# Side-chain replacements in a minibinder for an enterococcal DUF3850 protein

The target was the DUF3850 domain-containing protein from Enterococcus sp. 9E7_DIV0242.

Target sequence: MSLTKKLGERRVHQLKTDPEWFKDARRGVKKFEIRSNDRDFCKGDIVILEEYNRETKEYSGESIIVEVIYICDFEQKHNNIVFGFEKLYHCTGLTAI

Starting binder: MKLTKEELIEIIEESLEEALKENKKLRRLMRKHFRRLRRLRRKHKGSIAYIDAYIQKYKKYAKYIKKNRKAYQKVILLIVELIKLFKKEQ

Here is the predicted structure of the unmutated complex.
């Protein structure tokens, strides 16, 4: 079985993350996201949380790679979803170049 | 089938080289950095002490192929597998 076949069903999402929420995710306190389910998040998907300041409209260059481990839409408003995640890696300063 | 870290590194680098084959300048720079990573790997006999060096460079070059969604997702997923292998050794 090829590695490509094993990997082919998972998707990678990139999400802008407010600095305060990014800090909580980096520290491991915040282990979930609430988002519009316009991207069809699935268990096993990879999400790259990108720190983004909406007031300055700038990315800091830091990101966190997480894996979706839980999906829930119970009692959510219109087309919202909650996903739980496991932090895999904190990327510091990579995009500053 | 179980992949070694070395096999996974080779697959990541091959995937990036293929995805960037039409960008001669960037490909040349990337190959230089991959040669440096190979020297570090040999010098330290596959030690995990340099995980950040591998991940930083691979993600840096993956950024340039974001619009090629199929290649981008493959590379990111391979990087995630490499991260998991390094973590298992700790």
């Amino acid at each position: 079985m090829s590695l490509t076949k094993k990997l082919g069903e998972r998707r990678v999402h990139q999400l802008k993350t407010d600095p305060e929420w990014f800090k909580d995710a980096r520290r491991g306190v915040k282990k979930f996201e609430i988002r519009s389910n316009d991207r069809d998040f699935c268990k096993g998907d990879i999400v790259i949380l990108e720190e983004y300041n909406r007031e300055t409209k700038e990315y800091s260059g830091e990101s966190i790679i997480v894996e979706v481990i839980y999906i829930c839409d119970f009692e959510q408003k219109h087309n919202n979803i909650v996903f739980g995640f496991e932090k895999l890696y904190h990327c510091t300063g990579l995009t500053a170049i | 089938m179980k992949l070694t870290k070395e096999e996974l590194i080779e697959i990541i680098e091959e995937s990036l080289e293929e995805a960037l084959k039409e960008n001669k300048k960037l490909r040349r720079l990337m190959r230089k950095h991959f040669r440096r990573l190979r020297r570090l790997r040999r010098k330290h006999k596959g030690s995990i002490a340099y995980i950040d060096a591998y991940i930083q460079k691979y993600k840096k070059y993956a950024k340039y192929i974001k619009k090629n969604r199929k290649a981008y997702q493959k590379v990111i997923l391979l990087i995630v597998e490499l991260i998991k292998l390094f973590k298992k050794e700790q």

Every structure and outcome here came from a computational prediction, and none was measured in a laboratory.

## p.Asp52Met/p.Ile55Leu

With p.Asp52Met/p.Ile55Leu in binder helix 3, the mutant ranked lower than the starting design, which remained the incumbent. Met52 lay against target Tyr89 without aspartate's hydrogen bond, and Leu55 lost isoleucine's contact with that ring. The binder shifted, breaking polar links to target Ser63 and Glu50. Either replacement could have been responsible.

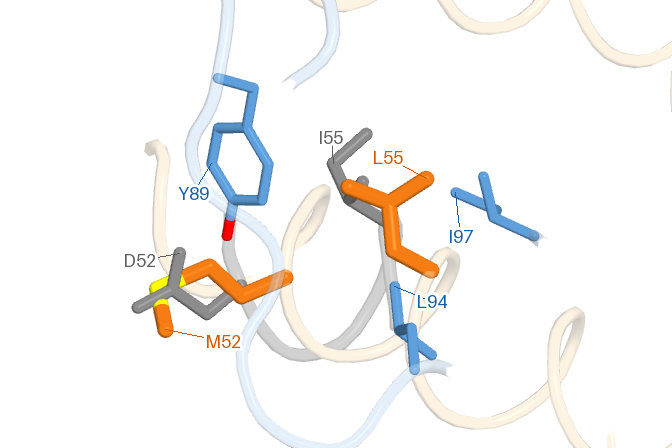
The p.Asp52Met/p.Ile55Leu sites, with old side chains gray, new ones orange, and target Tyr89, Leu94 and Ile97 blue. These views use one predicted model apiece and draw its polar contacts as dashes; a bond that most other predictions lack is treated as absent in the text.

## p.Lys66Arg/p.Gln73Arg

The pair p.Lys66Arg/p.Gln73Arg was predicted to be tolerated but brought no gain and was not kept. In a binder loop, Arg66 preserved lysine's salt bridge to target Glu50 and touched target Gln14. In helix 4, Arg73 traded glutamine's hydrogen bond to the target backbone at Val12 for bonds at Leu7, Gly8 and Arg10.

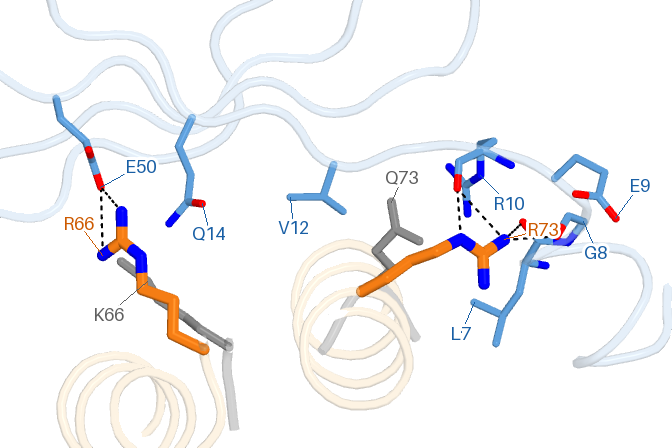
The p.Lys66Arg/p.Gln73Arg sites with target Leu7, Gly8, Arg10, Val12, Gln14 and Glu50.

## p.Leu8Glu/p.Lys84Arg

Predicted affinity decreased with p.Leu8Glu/p.Lys84Arg. In helix 4, Arg84 behaved like lysine, pairing with target Glu67 while sitting near positively charged target Arg10. In helix 1, Glu8 gained a contact with target Leu7, but the binder moved and lost links to target Ser63 and Glu50. Removing leucine may have disturbed the binder's own packing, though neither replacement was tested alone.

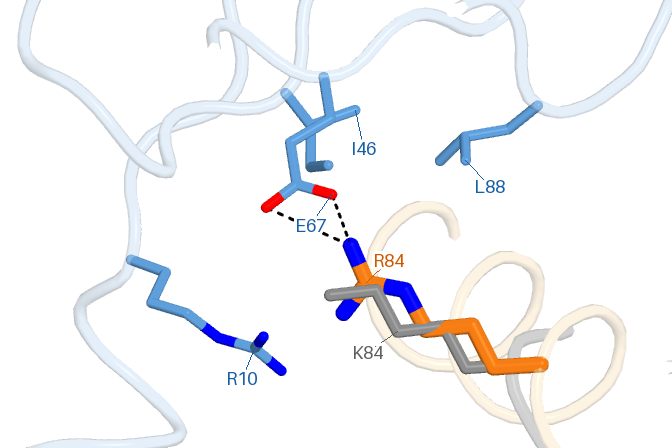
The p.Lys84Arg site with target Arg10, Ile46, Glu67 and Leu88.

## p.Lys59Phe/p.Ile76Met

The p.Lys59Phe/p.Ile76Met mutant ranked about level with the incumbent and was set aside. In helix 3, Phe59 kept lysine's contacts with target Ile65 and Cys91 and reached Tyr89, but gave up target Ile48 and the hydrogen bond to Ser63. In helix 4, Met76 covered target Val12 and Ile48, as isoleucine had.

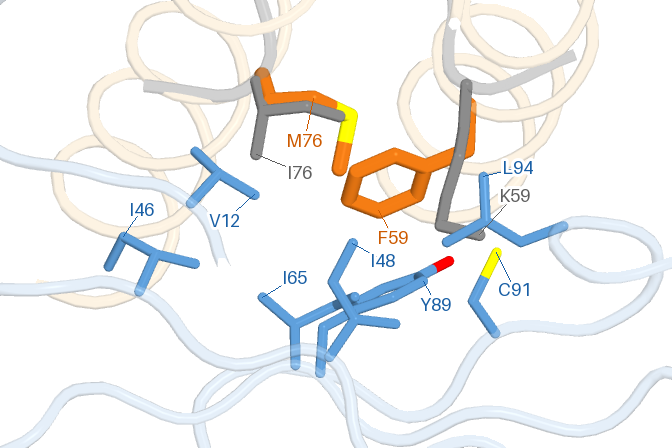
The p.Lys59Phe/p.Ile76Met sites with target Val12, Ile48, Ile65, Tyr89 and Cys91.

## p.Asp52His

Alone, p.Asp52His left predicted affinity essentially unchanged and was not adopted. Histidine, both polar and aromatic, retained the hydrogen bond to target Tyr89 and added packing against it.

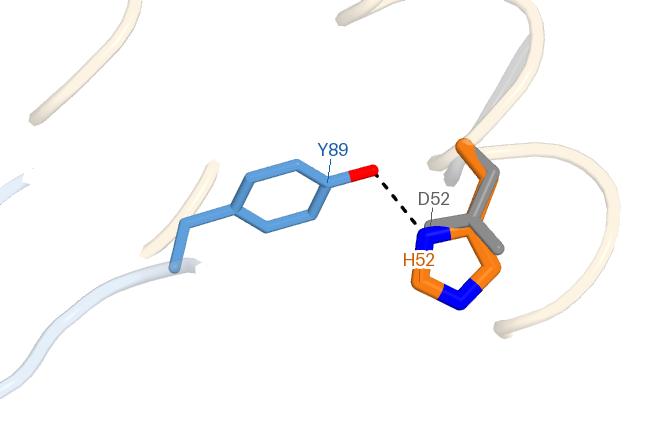
The p.Asp52His site with target Tyr89.

## p.Ile76Val/p.Leu77Trp

In silico, p.Ile76Val/p.Leu77Trp greatly underperformed the incumbent. Val76 kept isoleucine's partners. Its helix 4 neighbor Leu77 had nestled among target Leu7, Arg10, Val12 and Ile46, whereas tryptophan reached only Arg10 and Ile46. Binder Glu81 also lost its salt bridge to target Arg10. The indole was probably too bulky, although the smaller valine may have contributed.

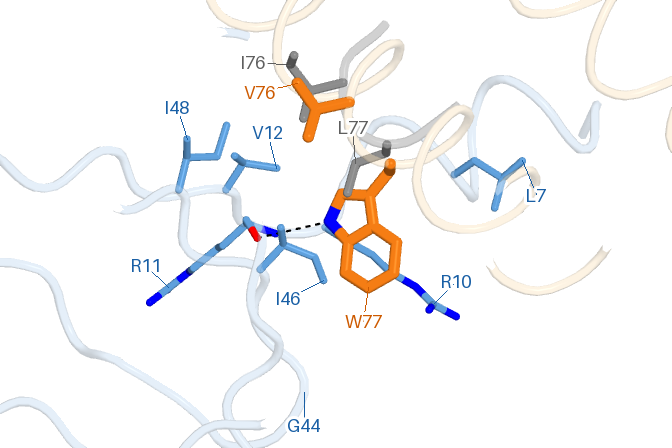
The p.Ile76Val/p.Leu77Trp sites with target Leu7, Arg10, Val12, Ile46 and Ile48.

## p.Tyr61Phe

Removing a hydroxyl through p.Tyr61Phe was predicted to be neutral, so the incumbent stayed. Neither ring at this helix 3 position made lasting contact with the target.

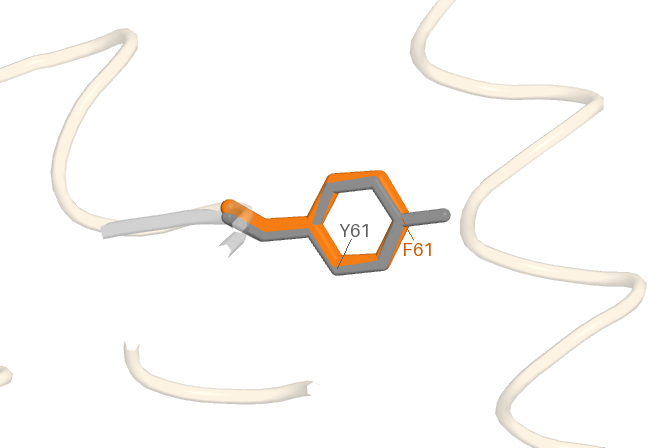
The p.Tyr61Phe site, with no target residue near enough to draw.

## p.Leu8Gln/p.Tyr72Met

The p.Leu8Gln/p.Tyr72Met mutant came out far behind in the prediction. In helix 4, Tyr72 had rested against target Gln14 and hydrogen-bonded to it. Methionine instead touched target Ile97 as the binder shifted, and links to target Ser63 and Glu50 disappeared. Position 8 had no stable target contact before or after, making tyrosine's loss the likelier cause.

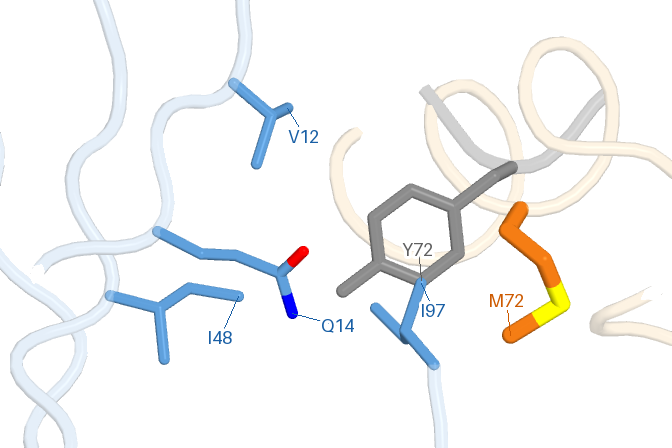
The p.Tyr72Met site with target Val12, Gln14, Ile48 and Ile97.

## p.Tyr72Leu

The single replacement p.Tyr72Leu was predicted to be damaging. Leucine, lacking both ring and hydroxyl, lost hold of target Gln14. Binder Lys59 also let go of target Ile48 and Ser63, and binder Lys66 of target Glu50, suggesting that tyrosine helped seat the surrounding interface.

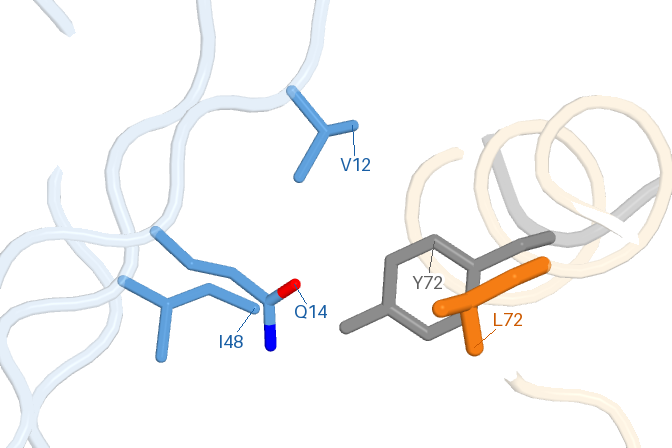
The p.Tyr72Leu site with target Val12, Gln14 and Ile48.

## p.Ile11Asn/p.Lys63Arg

The ranking hardly moved with p.Ile11Asn/p.Lys63Arg, and neither was retained. In helix 1, Asn11 lost isoleucine's glancing contact with target Leu3. In helix 3, Arg63 hydrogen-bonded to the backbone of target Gly61, where lysine had found no regular partner.

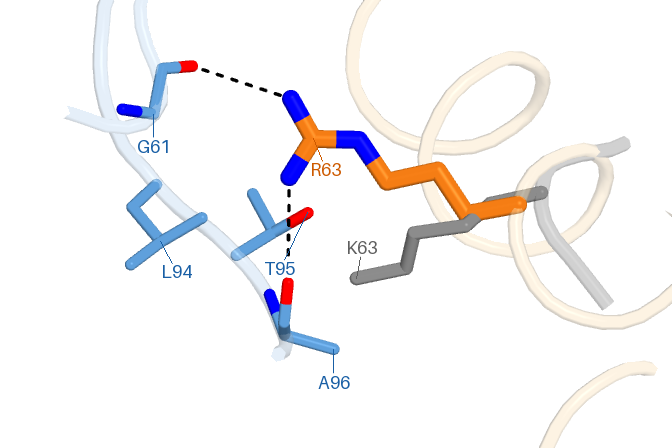
The p.Lys63Arg site with target Gly61, Leu94, Thr95 and Ala96.

## p.Lys59His

Predicted affinity increased with p.Lys59His, and this mutant became the incumbent. Lysine had stretched across target Ile48, Ile65 and Cys91 and hydrogen-bonded to Ser63, while histidine touched only Cys91. The contacts therefore did not explain the gain. A mostly uncharged ring may have been easier to accommodate beside this nonpolar patch, but phenylalanine, paired with p.Ile76Met, had brought no benefit.

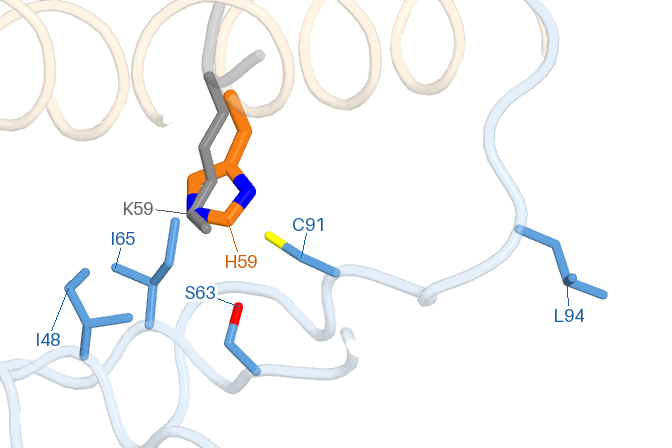
The p.Lys59His site with target Ile48, Ser63, Ile65 and Cys91.

## p.Lys57Ala/p.Tyr64Gly

Against the new incumbent, p.Lys57Ala/p.Tyr64Gly ranked about the same and was dropped. Lys57 had only grazed target Thr95 and Ile97, and Tyr64 had no persistent target partner, so trimming these helix 3 side chains removed little from the interface.

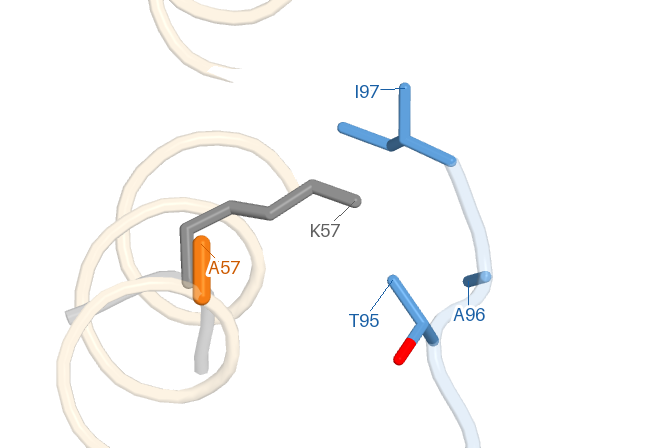
The p.Lys57Ala site with target Thr95, Ala96 and Ile97.

## p.Tyr72Met

By itself, p.Tyr72Met sharply decreased predicted affinity. Methionine failed to replace tyrosine's packing against target Gln14. Binder His59 lost target Cys91, and binder Lys66 lost target Gln14 and Glu50. Here the large penalty required no accompanying change at position 8.

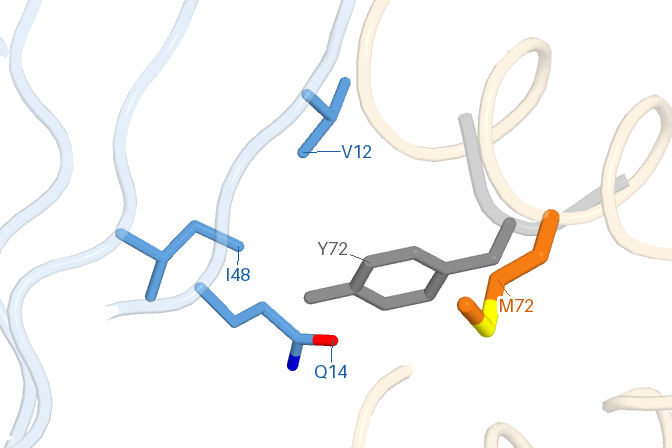
The p.Tyr72Met site with target Val12, Gln14 and Ile48.

## p.Tyr72Lys/p.Leu77Thr

The p.Tyr72Lys/p.Leu77Thr mutant ranked far lower than the incumbent. It could not be placed reliably on the target, so its contacts were unknown. Plausibly, charged and polar side chains were poor substitutes for the ring against target Gln14 and the leucine among target Leu7, Val12 and Ile46.

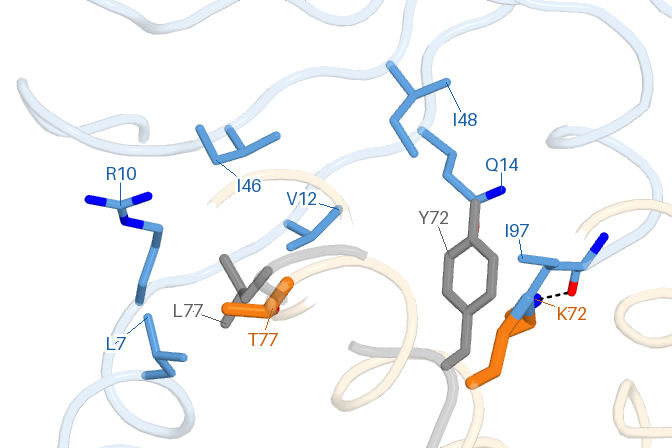
The p.Tyr72Lys/p.Leu77Thr sites with target Leu7, Arg10, Val12, Gln14 and Ile46.

## p.Asp52His/p.Gln73Arg

Together, p.Asp52His/p.Gln73Arg outperformed the incumbent in silico, and both were carried forward. His52 kept the hydrogen bond to target Tyr89, added another through its own backbone, and lay against the ring. Arg73 still touched target Val12 but hydrogen-bonded to the target backbone at Gly8 and Arg10 instead. Both replacements had appeared in neutral mutants, so the gain may have depended on their combination or on binder His59.

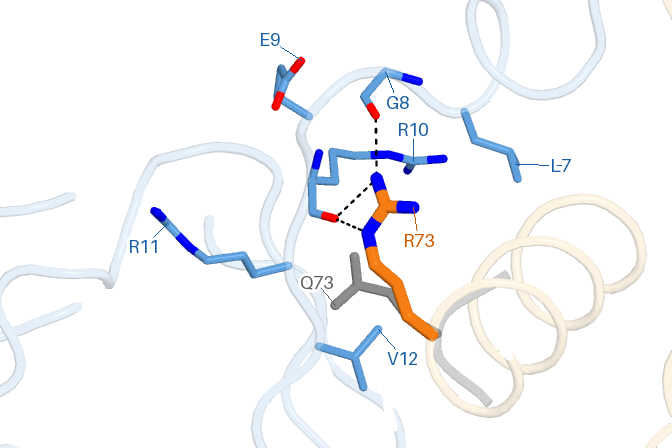
The p.Gln73Arg site with target Gly8, Arg10 and Val12.

## p.Leu29Arg/p.Lys57Val

The pair p.Leu29Arg/p.Lys57Val came out roughly even in the prediction, leaving the incumbent in place. Position 29, in helix 2, stayed out of the interface. Val57 settled against target Ile97, which lysine had merely brushed, while binder His52 lost its backbone hydrogen bond to target Tyr89.

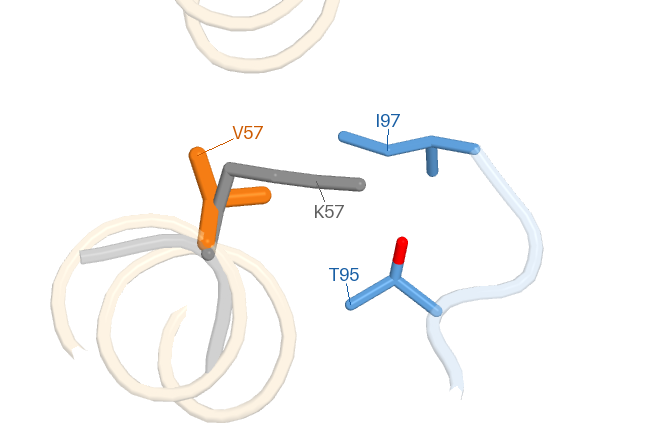
The p.Lys57Val site with target Thr95 and Ile97.

## p.Lys63Met

The replacement p.Lys63Met was predicted to be tolerated, without displacing the incumbent. In that design, Lys63 hydrogen-bonded to the backbone of target Gly61. With methionine, this bond and the one from binder His52's backbone to target Tyr89 vanished, suggesting that neither was essential.

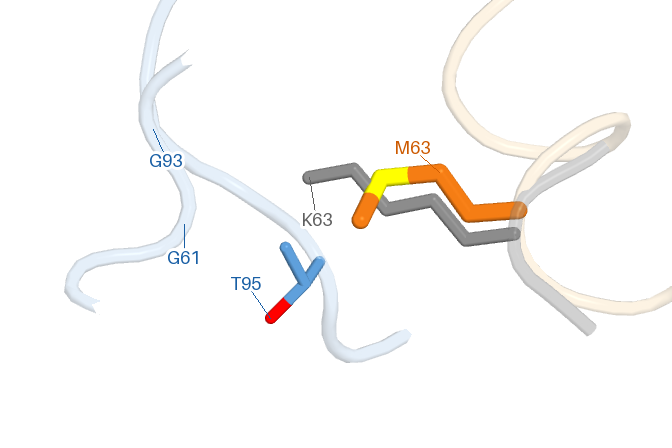
The p.Lys63Met site with target Gly61, Gly93 and Thr95.

## The resulting design and what the predictions favored

The best design carried p.Asp52His/p.Lys59His/p.Gln73Arg. It ranked higher than the start, and its interface was predicted with confidence.

Final binder: MKLTKEELIEIIEESLEEALKENKKLRRLMRKHFRRLRRLRRKHKGSIAYIHAYIQKYHKYAKYIKKNRKAYRKVILLIVELIKLFKKEQ

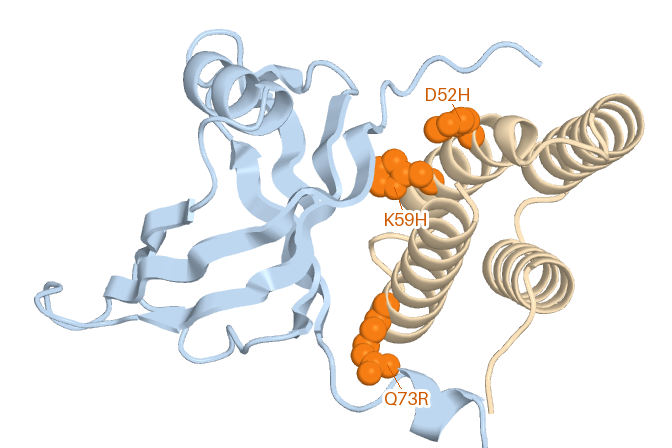
The final complex, with the target pale blue, the binder pale orange, and the p.Asp52His/p.Lys59His/p.Gln73Arg side chains as orange spheres.

Binder helices 3 and 4 carried most of the interface. In helix 4, the predictions most clearly favored tyrosine at 72, against target Gln14. They also favored moderately sized nonpolar side chains at 76 and 77, around target Val12. In helix 3, they preferred histidine at 59, which in the final complex touched target Cys91 and hydrogen-bonded to Ser63. With that in place, they favored pairing histidine at 52, a polar ring beside target Tyr89, with arginine at 73, a long hydrogen-bond donor reaching the target backbone.

Binder positions 66 and 84 held salt bridges to target Glu50 and Glu67, respectively, although only positive side chains were tried there. Positions 29, 57, 61, 63 and 64 accepted the replacements tested.

The predictions argued against replacing binder Tyr72 with leucine or methionine. Less certainly, because the evidence came from paired replacements, they disfavored lysine at 72, a bulky or polar residue at 77, a polar or charged residue at 8, and methionine at 52 combined with leucine at 55.